The starting design was a 65-residue minibinder whose two helices lay along a long, leucine-rich helix of the LDOC1-like protein from Bombina bombina.

Target: MDPADLPTVVYNLSQRVDQLSQGLRELQIQNDNLKAIIKDSTPEPQVSLPEKFSGDRSTYRQFKNACNLLFLMRPKTYNTERIKVMTVISFLRGEARTWADLLFENDEPVLGSLSGFLYLNEPSI

Starting binder: PSVSELEEMQKKLRILKRLLQELQEVNREIAASLGGPPTPELLERQEELFAEAMRVFREVEEMAQ

Predicted complex (target, then binder):
């Protein structure tokens, strides 16, 4: 490691710690929500999961519609915009997933809006 | 912090990132199975991943002090 790079490395590590700490807290909140739903006496209907999506524009509308149907049918499970966006990201693969993982790691504001996330990625997914 | 300590922290942060990605996937599988109970193995996997992620995160916090 070049000594001249040391201040930059320390700064970048501090930012990564903060981002991963926030990611861990959000996953714990989701875990608590899932546990509460498991205890609920009125379970939601099962819905077929969307096929994973690699960015093919000819199937994007079908993918988006499948995600929206999942969220419409299971509103207790997918009860926040951020959980919906994280769920869409989990169905991505290839370069689309790599790009989306970077948004998650940087805690980008677009992760708080499903419509904003889908619009931003429409040409790329 | 020494160069060696920074390199160790970078390694632990890569491990933590991988654990969070696995947790994200396990949580989504649990969410997808809500209509029936998730398998005990899936719930056990989730608990194991959370425990390991918290352990690694606390190690990183201690190194950052």
């Amino acid at each position: 490691m070049d000594p001249a790079d040391l201040p930059t490395v320390v700064y970048n590590l501090s930012q990564r710690v903060d981002q991963l700490s926030q990611g861990l807290r959000e996953l714990q909140i989701q875990n608590d929500n899932l546990k509460a739903i498991i205890k609920d006496s009125t379970p939601e209907p099962q819905v077929s999961l969307p096929e994973k999506f690699s960015g093919d524009r000819s199937t994007y509308r079908q993918f988006k519609n499948a995600c929206n149907l999942l969220f419409l049918m299971r509103p207790k499970t997918y009860n926040t915009e951020r959980i919906k966006v994280m769920t869409v990201i989990s169905f991505l693969r290839g370069e689309a997933r790599t790009w989306a993982d970077l948004l998650f790691e940087n805690d980008e504001p677009v992760l708080g809006s499903l419509s904003g996330f889908l619009y931003l990625n429409e040409p790329s997914i | 912090p020494s160069v060696s300590e920074l390199e160790e922290m970078q390694k632990k942060l890569r491990i933590l990132k991988r654990l969070l990605q696995e947790l994200q996937e396990v949580n989504r599988e649990i969410a997808a199975s809500l209509g029936g109970p998730p398998t005990p193995e899936l719930l056990e996997r989730q608990e194991e991943l959370f425990a390991e992620a918290m352990r690694v995160f606390r190690e990183v916090e201690e190194m950052a002090q």

The binder's first helix followed the target from Met1 to Leu34 and also reached residues further along the chain, such as Arg97 and Glu105. Its second helix ran back over target Asn31, Leu24 and Val17. All structures and effects here come from a model predicting and rating the interface, not from measurement.

The first mutant changed alanine 31 to glutamate and phenylalanine 50 to tryptophan. Ala31 had touched target Tyr78 and made a backbone hydrogen bond to Arg74, while Phe50 lay against target Leu24, Leu27, Gln28 and Asn31. With these mutations, the binder was predicted to bind worse than the starting design. The pose shifted, Glu31 met target Gln30 and Leu34 instead, and Trp50 lost target Asn31. Either larger side chain may have been hard to accommodate.

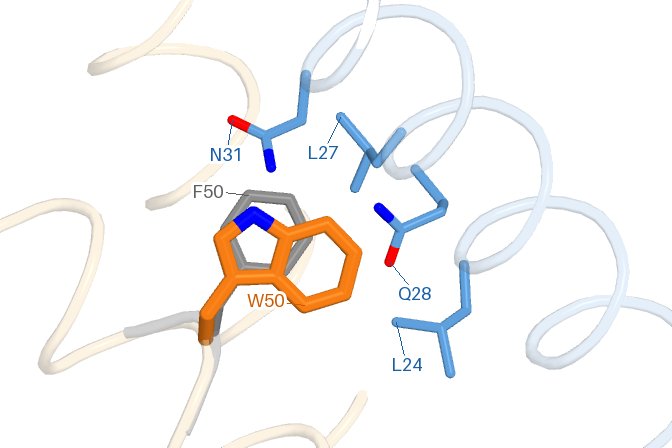
Phenylalanine 50 (gray) to tryptophan (orange) beside target Leu24, Leu27, Gln28 and Asn31 (blue), with the old binder laid onto the new pose. Throughout, dashed lines are the polar contacts of just the one model drawn; the text follows the consensus of the predictions, so the two can differ.

Next came leucine 13 to valine and arginine 14 to alanine. Binder Leu13 had nestled among target Arg16, Val17 and Leu20, whereas Arg14 only grazed target Arg16. The change seemed to hurt predicted binding badly. Val13 touched target Leu13 and Arg16 but missed Val17 and Leu20, and Ala14 had no lasting contact. Valine was probably too short for that hydrophobic patch, though its effect was not isolated.

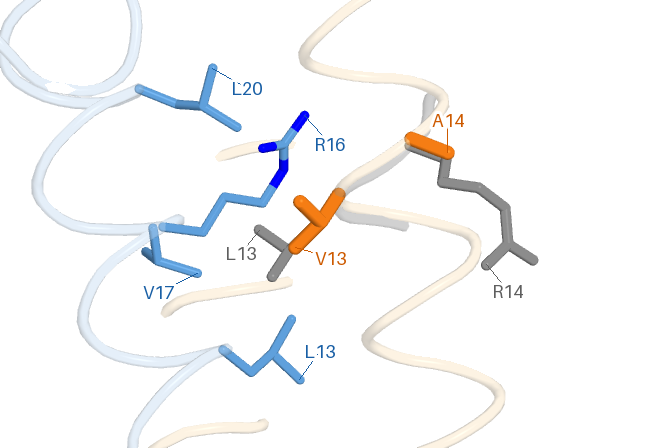
Leucine 13 to valine and arginine 14 to alanine, with target Leu13, Arg16, Val17 and Leu20.

Arginine 14 to alanine was then paired with alanine 31 to glycine, at the positions beside target Arg16 and Tyr78 respectively. This mutant was expected to come out behind the running best, still the starting design. Ala14 brushed target Arg16, and Gly31 kept the backbone bond to target Arg74 but lost Tyr78. Glycine's poor helix propensity may have added to the cost.

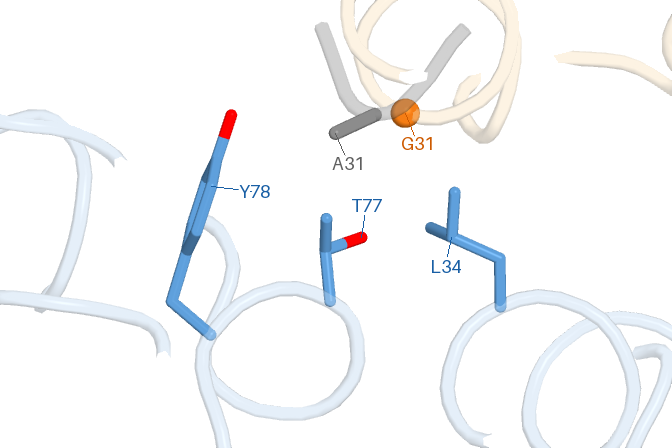
Alanine 31 to glycine, with target Leu34, Thr77 and Tyr78.

Another mutant combined leucine 6 to alanine with phenylalanine 57 to leucine. Binder Leu6 had rested on target Val10 and Leu13, and Phe57 on target Ser21 and Leu24. Predicted binding moved upward, and this became the running best. Ala6 only skimmed the target and Leu57 kept target Ser21, but binder Pro1, Val3 and Leu20 gained target Val10, Pro3 and Gly23 respectively. Less bulk at this end may have let the helices settle closer.

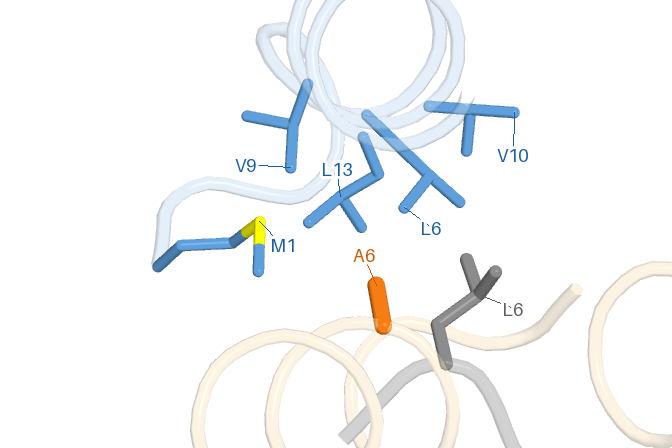
Leucine 6 to alanine, with target Met1, Leu6, Val9, Val10 and Leu13.

On that background came glutamine 10 to alanine and leucine 34 to isoleucine. Gln10 had leaned on target Leu13, and binder Leu34, in the loop, on target Ile37, Ile38 and Thr77. The mutant was predicted to bind about equally well and was not kept. Ala10 had little reach, while Ile34 held both isoleucines and made backbone hydrogen bonds to target Gln46 and Arg74. Target Asn31 traded binder Gln46 for Asn27 as its partner, so gains and losses plausibly cancelled.

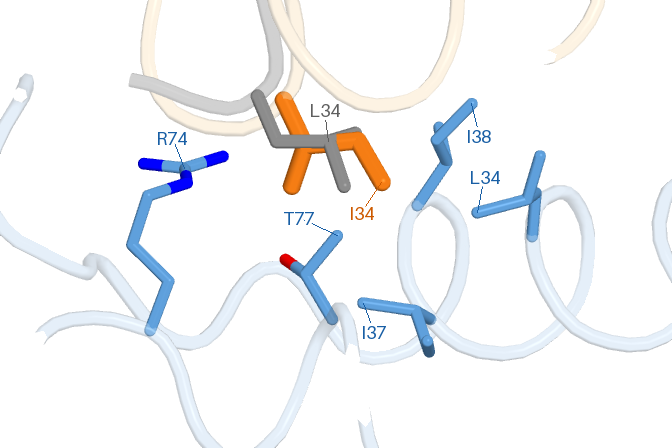
Leucine 34 to isoleucine, with target Leu34, Ile37, Ile38, Arg74 and Thr77.

The next pair was glutamine 10 to leucine and leucine 20 to threonine. Gln10 had touched target Leu13, and binder Leu20 had sat among target Leu20, Gly23, Leu24 and Leu27. In the model, this change seemed to hurt a great deal. Leu10 still met target Leu13, but Thr20 exchanged all its partners for target Phe104. A short, polar side chain in this leucine patch was the likelier problem.

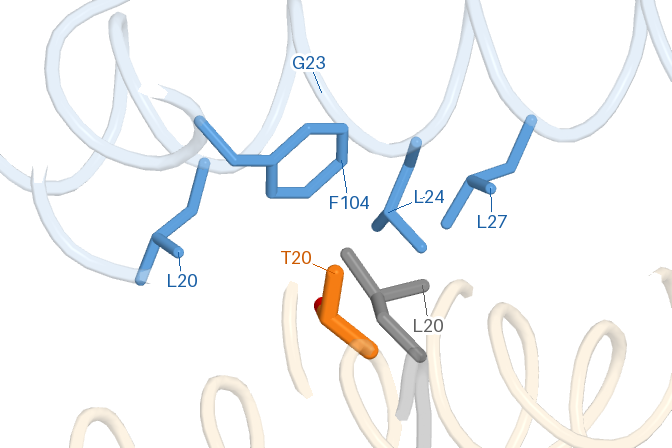
Leucine 20 to threonine, with target Leu20, Gly23, Leu24, Leu27 and Phe104.

Glutamate 25 to phenylalanine came with alanine 32 to glycine. In the running best, Glu25 formed a salt bridge with target Lys52, and Ala32 touched target Leu49. The prediction placed this mutant behind the running best. Neither new residue found a stable partner, the pose moved, and polar links to target Arg97, Asp101 and Glu105 disappeared. The lost charge or a more flexible helix could have been responsible.

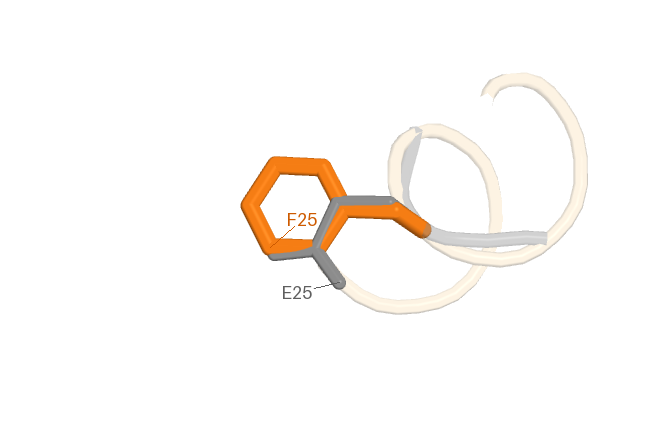
Glutamate 25 to phenylalanine, with the old binder laid onto the new pose and no target residue near enough to draw.

Then came alanine 6 to asparagine and glutamate 61 to lysine. Both old residues had made only glancing contacts, Ala6 with target Met1, Leu6, Val9 and Leu13, and Glu61 with target Val17 and Ser21. The direction of computed binding was downward. Lys61 settled against target Val17, but binder Val3 lost target Pro3 and Leu6, and Glu7 lost its hydrogen bond to the target Met1 backbone. Polar asparagine may have unsettled this greasy corner.

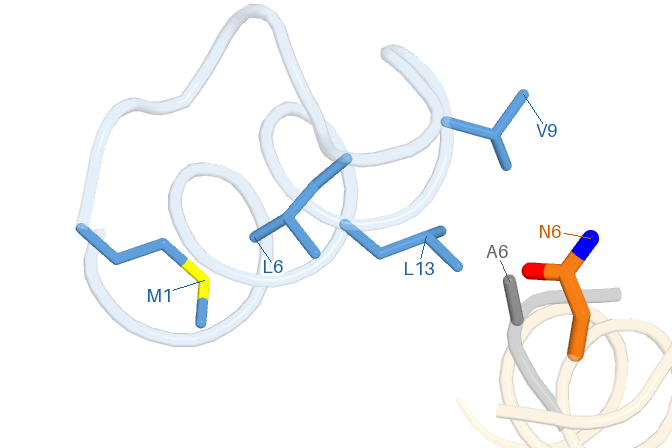
Alanine 6 to asparagine, with target Met1, Leu6, Val9 and Leu13.

Glutamine 24 to methionine was tried with isoleucine 30 to leucine. Gln24 had touched target Leu27 and Met86 and hydrogen bonded to Arg97, while Ile30 lay on target Leu34. The binder was expected to bind about as well as before, so the running best stood. Met24 turned to target Ile89 and Phe104, and Leu30 only brushed target Asn31 and Leu34. New hydrophobic contact perhaps offset what was given up.

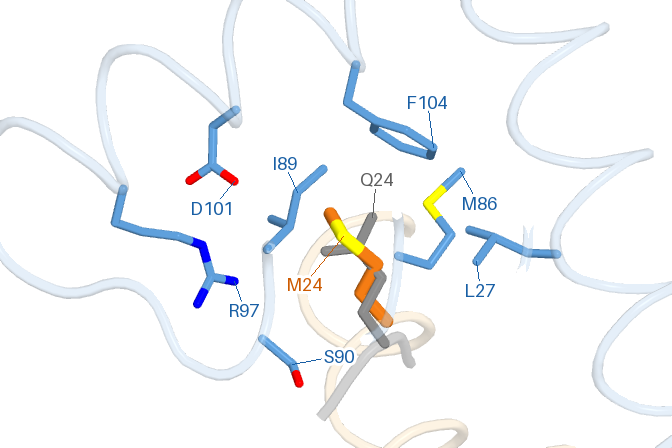
Glutamine 24 to methionine, with target Leu27, Met86, Ile89, Arg97 and Phe104 among its neighbours.

In the second helix, glutamine 46 to asparagine accompanied leucine 57 to tryptophan. Binder Gln46 had hydrogen bonded to target Asn31, and Leu57 had touched target Ser21. The change seemed to hurt modelled binding. Asn46 kept the hydrogen bond and Trp57 added target Leu24, but binder Ala53 lost that same leucine and binder Leu20 lost target Gly23. The big ring may have propped the helices apart, consistent with the earlier gain when phenylalanine was removed.

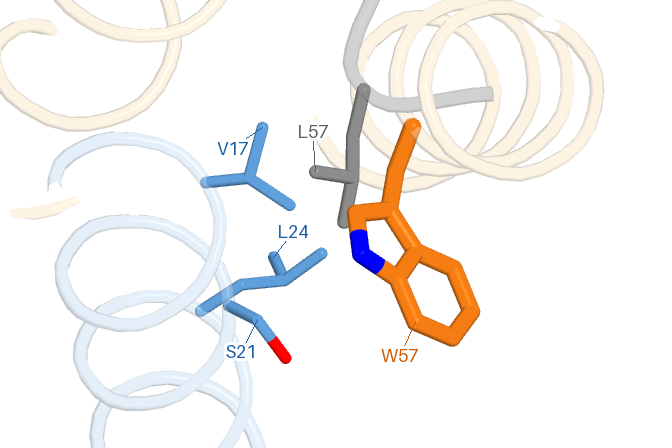
Leucine 57 to tryptophan, with target Val17, Ser21 and Leu24.

A broader mutant carried lysine 17 to glutamate, glutamine 24 to glutamate, leucine 34 to phenylalanine and alanine 53 to glycine. Lys17 had paired with target Glu105, Gln24 with target Arg97, binder Leu34 with target Ile37, Ile38 and Thr77, and Ala53 with target Leu24. It was predicted to trail the running best. Glu17 found a salt bridge with target Arg16, but Glu24 kept only target Leu27, Phe34 had no consistent partner and Gly53 hardly reached the target. Those losses probably outweighed the new bridge.

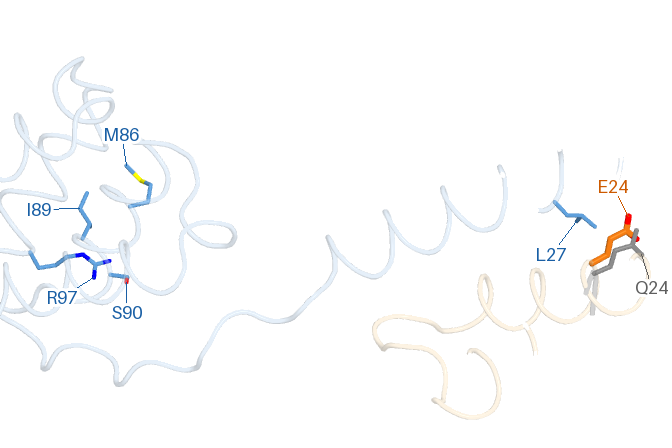
Glutamine 24 to glutamate, with target Leu27, Met86, Ile89, Ser90 and Arg97.

Glutamate 7 to lysine was combined with leucine 57 to isoleucine. Glu7 had hydrogen bonded to the backbone of target Met1, and Leu57 had rested on target Ser21. Predicted binding went sharply downward. The model could not place the binder reliably, so there were no contacts to explain the drop or to separate the charge reversal from the change in branching.

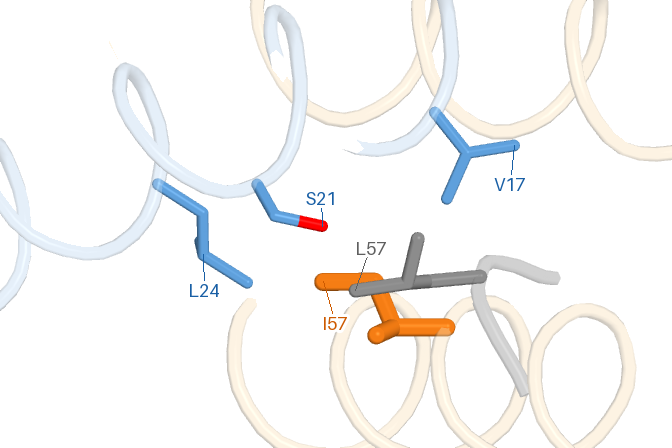
Leucine 57 to isoleucine, with target Val17, Ser21 and Leu24.

The following mutant changed valine 3 to isoleucine, arginine 14 to asparagine, leucine 23 to asparagine and glutamate 47 to aspartate. Val3 had touched target Met1, Pro3 and Leu6, and Leu23 target Leu27, while Arg14 and Glu47 had no regular partners. With these mutations the binder was predicted to bind better, and all four were carried forward. Ile3 kept the same neighbours, Asn14 hydrogen bonded to target Arg16, Asn23 added a hydrogen bond to target Asn31, and Asp47 formed a salt bridge with target Lys35. The polar pairings likely helped, though none could be credited alone.

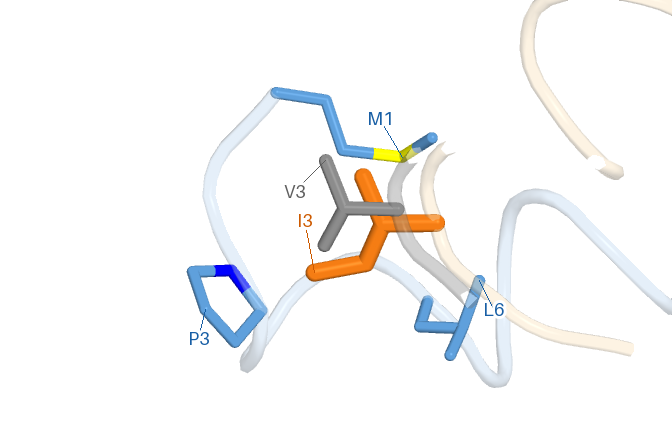
Valine 3 to isoleucine, with target Met1, Pro3 and Leu6.

Lysine 17 to glutamate then returned, alongside leucine 20 to methionine. Lys17 had touched target Leu20 and Phe104 and bridged to Glu105, and binder Leu20 had met target Leu20, Leu24 and Leu27. The change seemed to help predicted binding, giving a new running best. Glu17 paired with target Arg16, Met20 covered target Gly23, Leu24 and Leu27, and Phe50 regained target Leu27. Flexible methionine may have fitted the patch well. Since Glu17 had also appeared in a losing mutant, its bridge alone did not guarantee a gain.

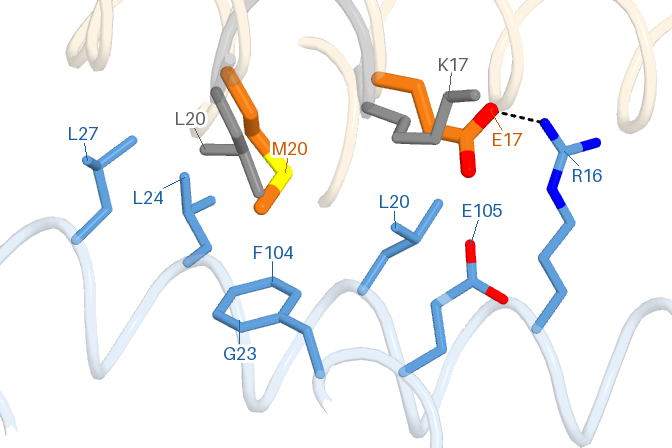
Leucine 20 to methionine and lysine 17 to glutamate, with target Arg16, Leu20, Gly23, Leu24, Leu27, Phe104 and Glu105.

Serine 2 to asparagine was paired with glutamine 10 to alanine. Ser2 had grazed target Leu6, and Gln10 had lain against target Leu13. This mutant was expected to come out level with the running best and was not kept. Asn2 made the same light contact, Ala10 skimmed target Leu13 and Arg16, and binder Met9 lost target Leu13. As before, the Gln10 side chain appeared dispensable.

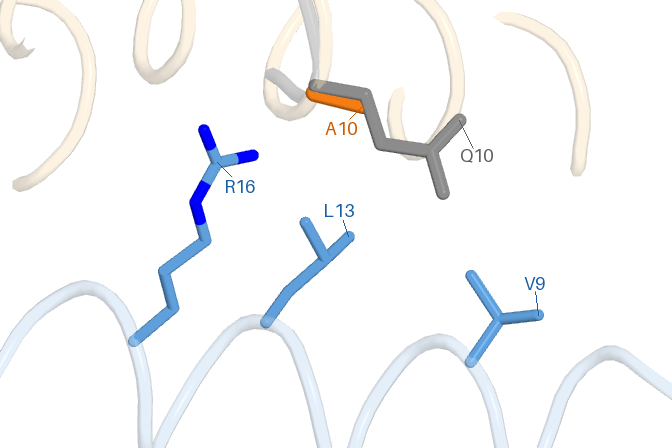
Glutamine 10 to alanine, with target Val9, Leu13 and Arg16.

Methionine 20 to lysine came with aspartate 47 to alanine. Met20 had covered target Gly23, Leu24 and Leu27, and Asp47 had bridged to target Lys35. Computed binding turned steeply downward. Lys20 lost target Leu27, Ala47 lost the bridge, and binder Arg28 gained a bridge to target Asp101 but sat near the like-charged Arg97. Putting a charge among leucines and removing the Lys35 pairing could both have been costly.

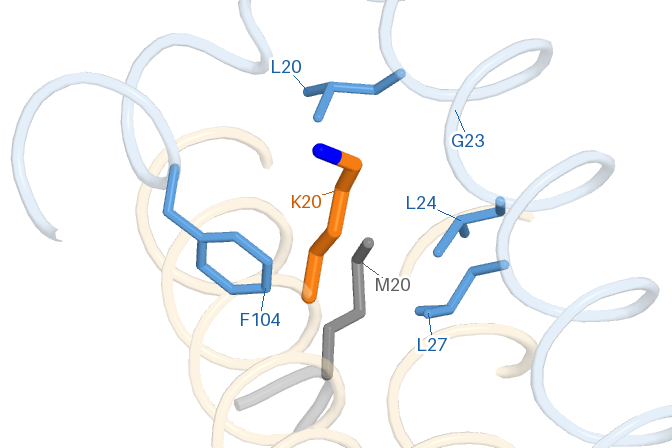
Methionine 20 to lysine, with target Leu20, Gly23, Leu24, Leu27 and Phe104.

The overall best was therefore the design carrying Ile3, Ala6, Asn14, Glu17, Met20, Asn23, Asp47 and Leu57. It was predicted to bind far better than the start, with a confidently modelled interface.

Final binder: PSISEAEEMQKKLNILERLMQENQEVNREIAASLGGPPTPELLERQDELFAEAMRVLREVEEMAQ

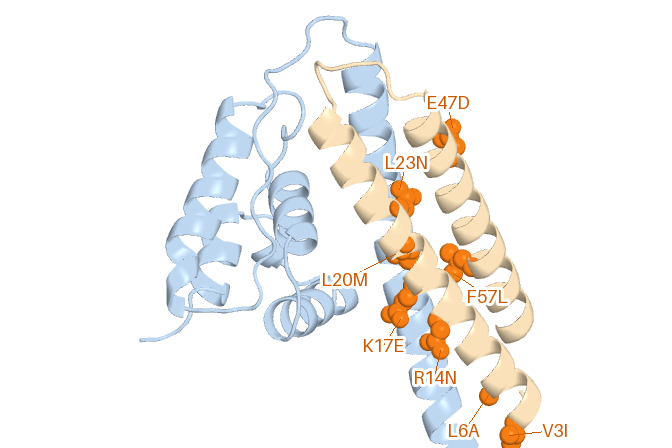
The whole final complex, with the target pale blue, the binder pale orange and side chains that differ from the start as orange spheres.

For this target, the predictions favored a continuous hydrophobic stripe along its long helix. Binder Ile3 covered the target's N-terminus, binder Leu13 covered target Val17 and Leu20, Met20 and Phe50 covered target Leu24 and Leu27, and binder Leu34 covered target Ile37 and Ile38. Position 20 did best with methionine or leucine, and positions 6 and 57 with the modest bulk of alanine and leucine. Beside the stripe, the predictions favored matched polar partners: Asn14 and Glu17 for target Arg16, Asn23, Asn27 and Gln46 for target Asn31, Asp47 for target Lys35, and Glu7 for the target Met1 backbone.

Because mutations always came in groups, what to avoid remains an inference. The predictions went against binders with a shortened side chain at 13, a polar or charged one at 20, tryptophan at 50 or 57, isoleucine at 57 together with lysine at 7, or glycine in place of a helical alanine facing the target.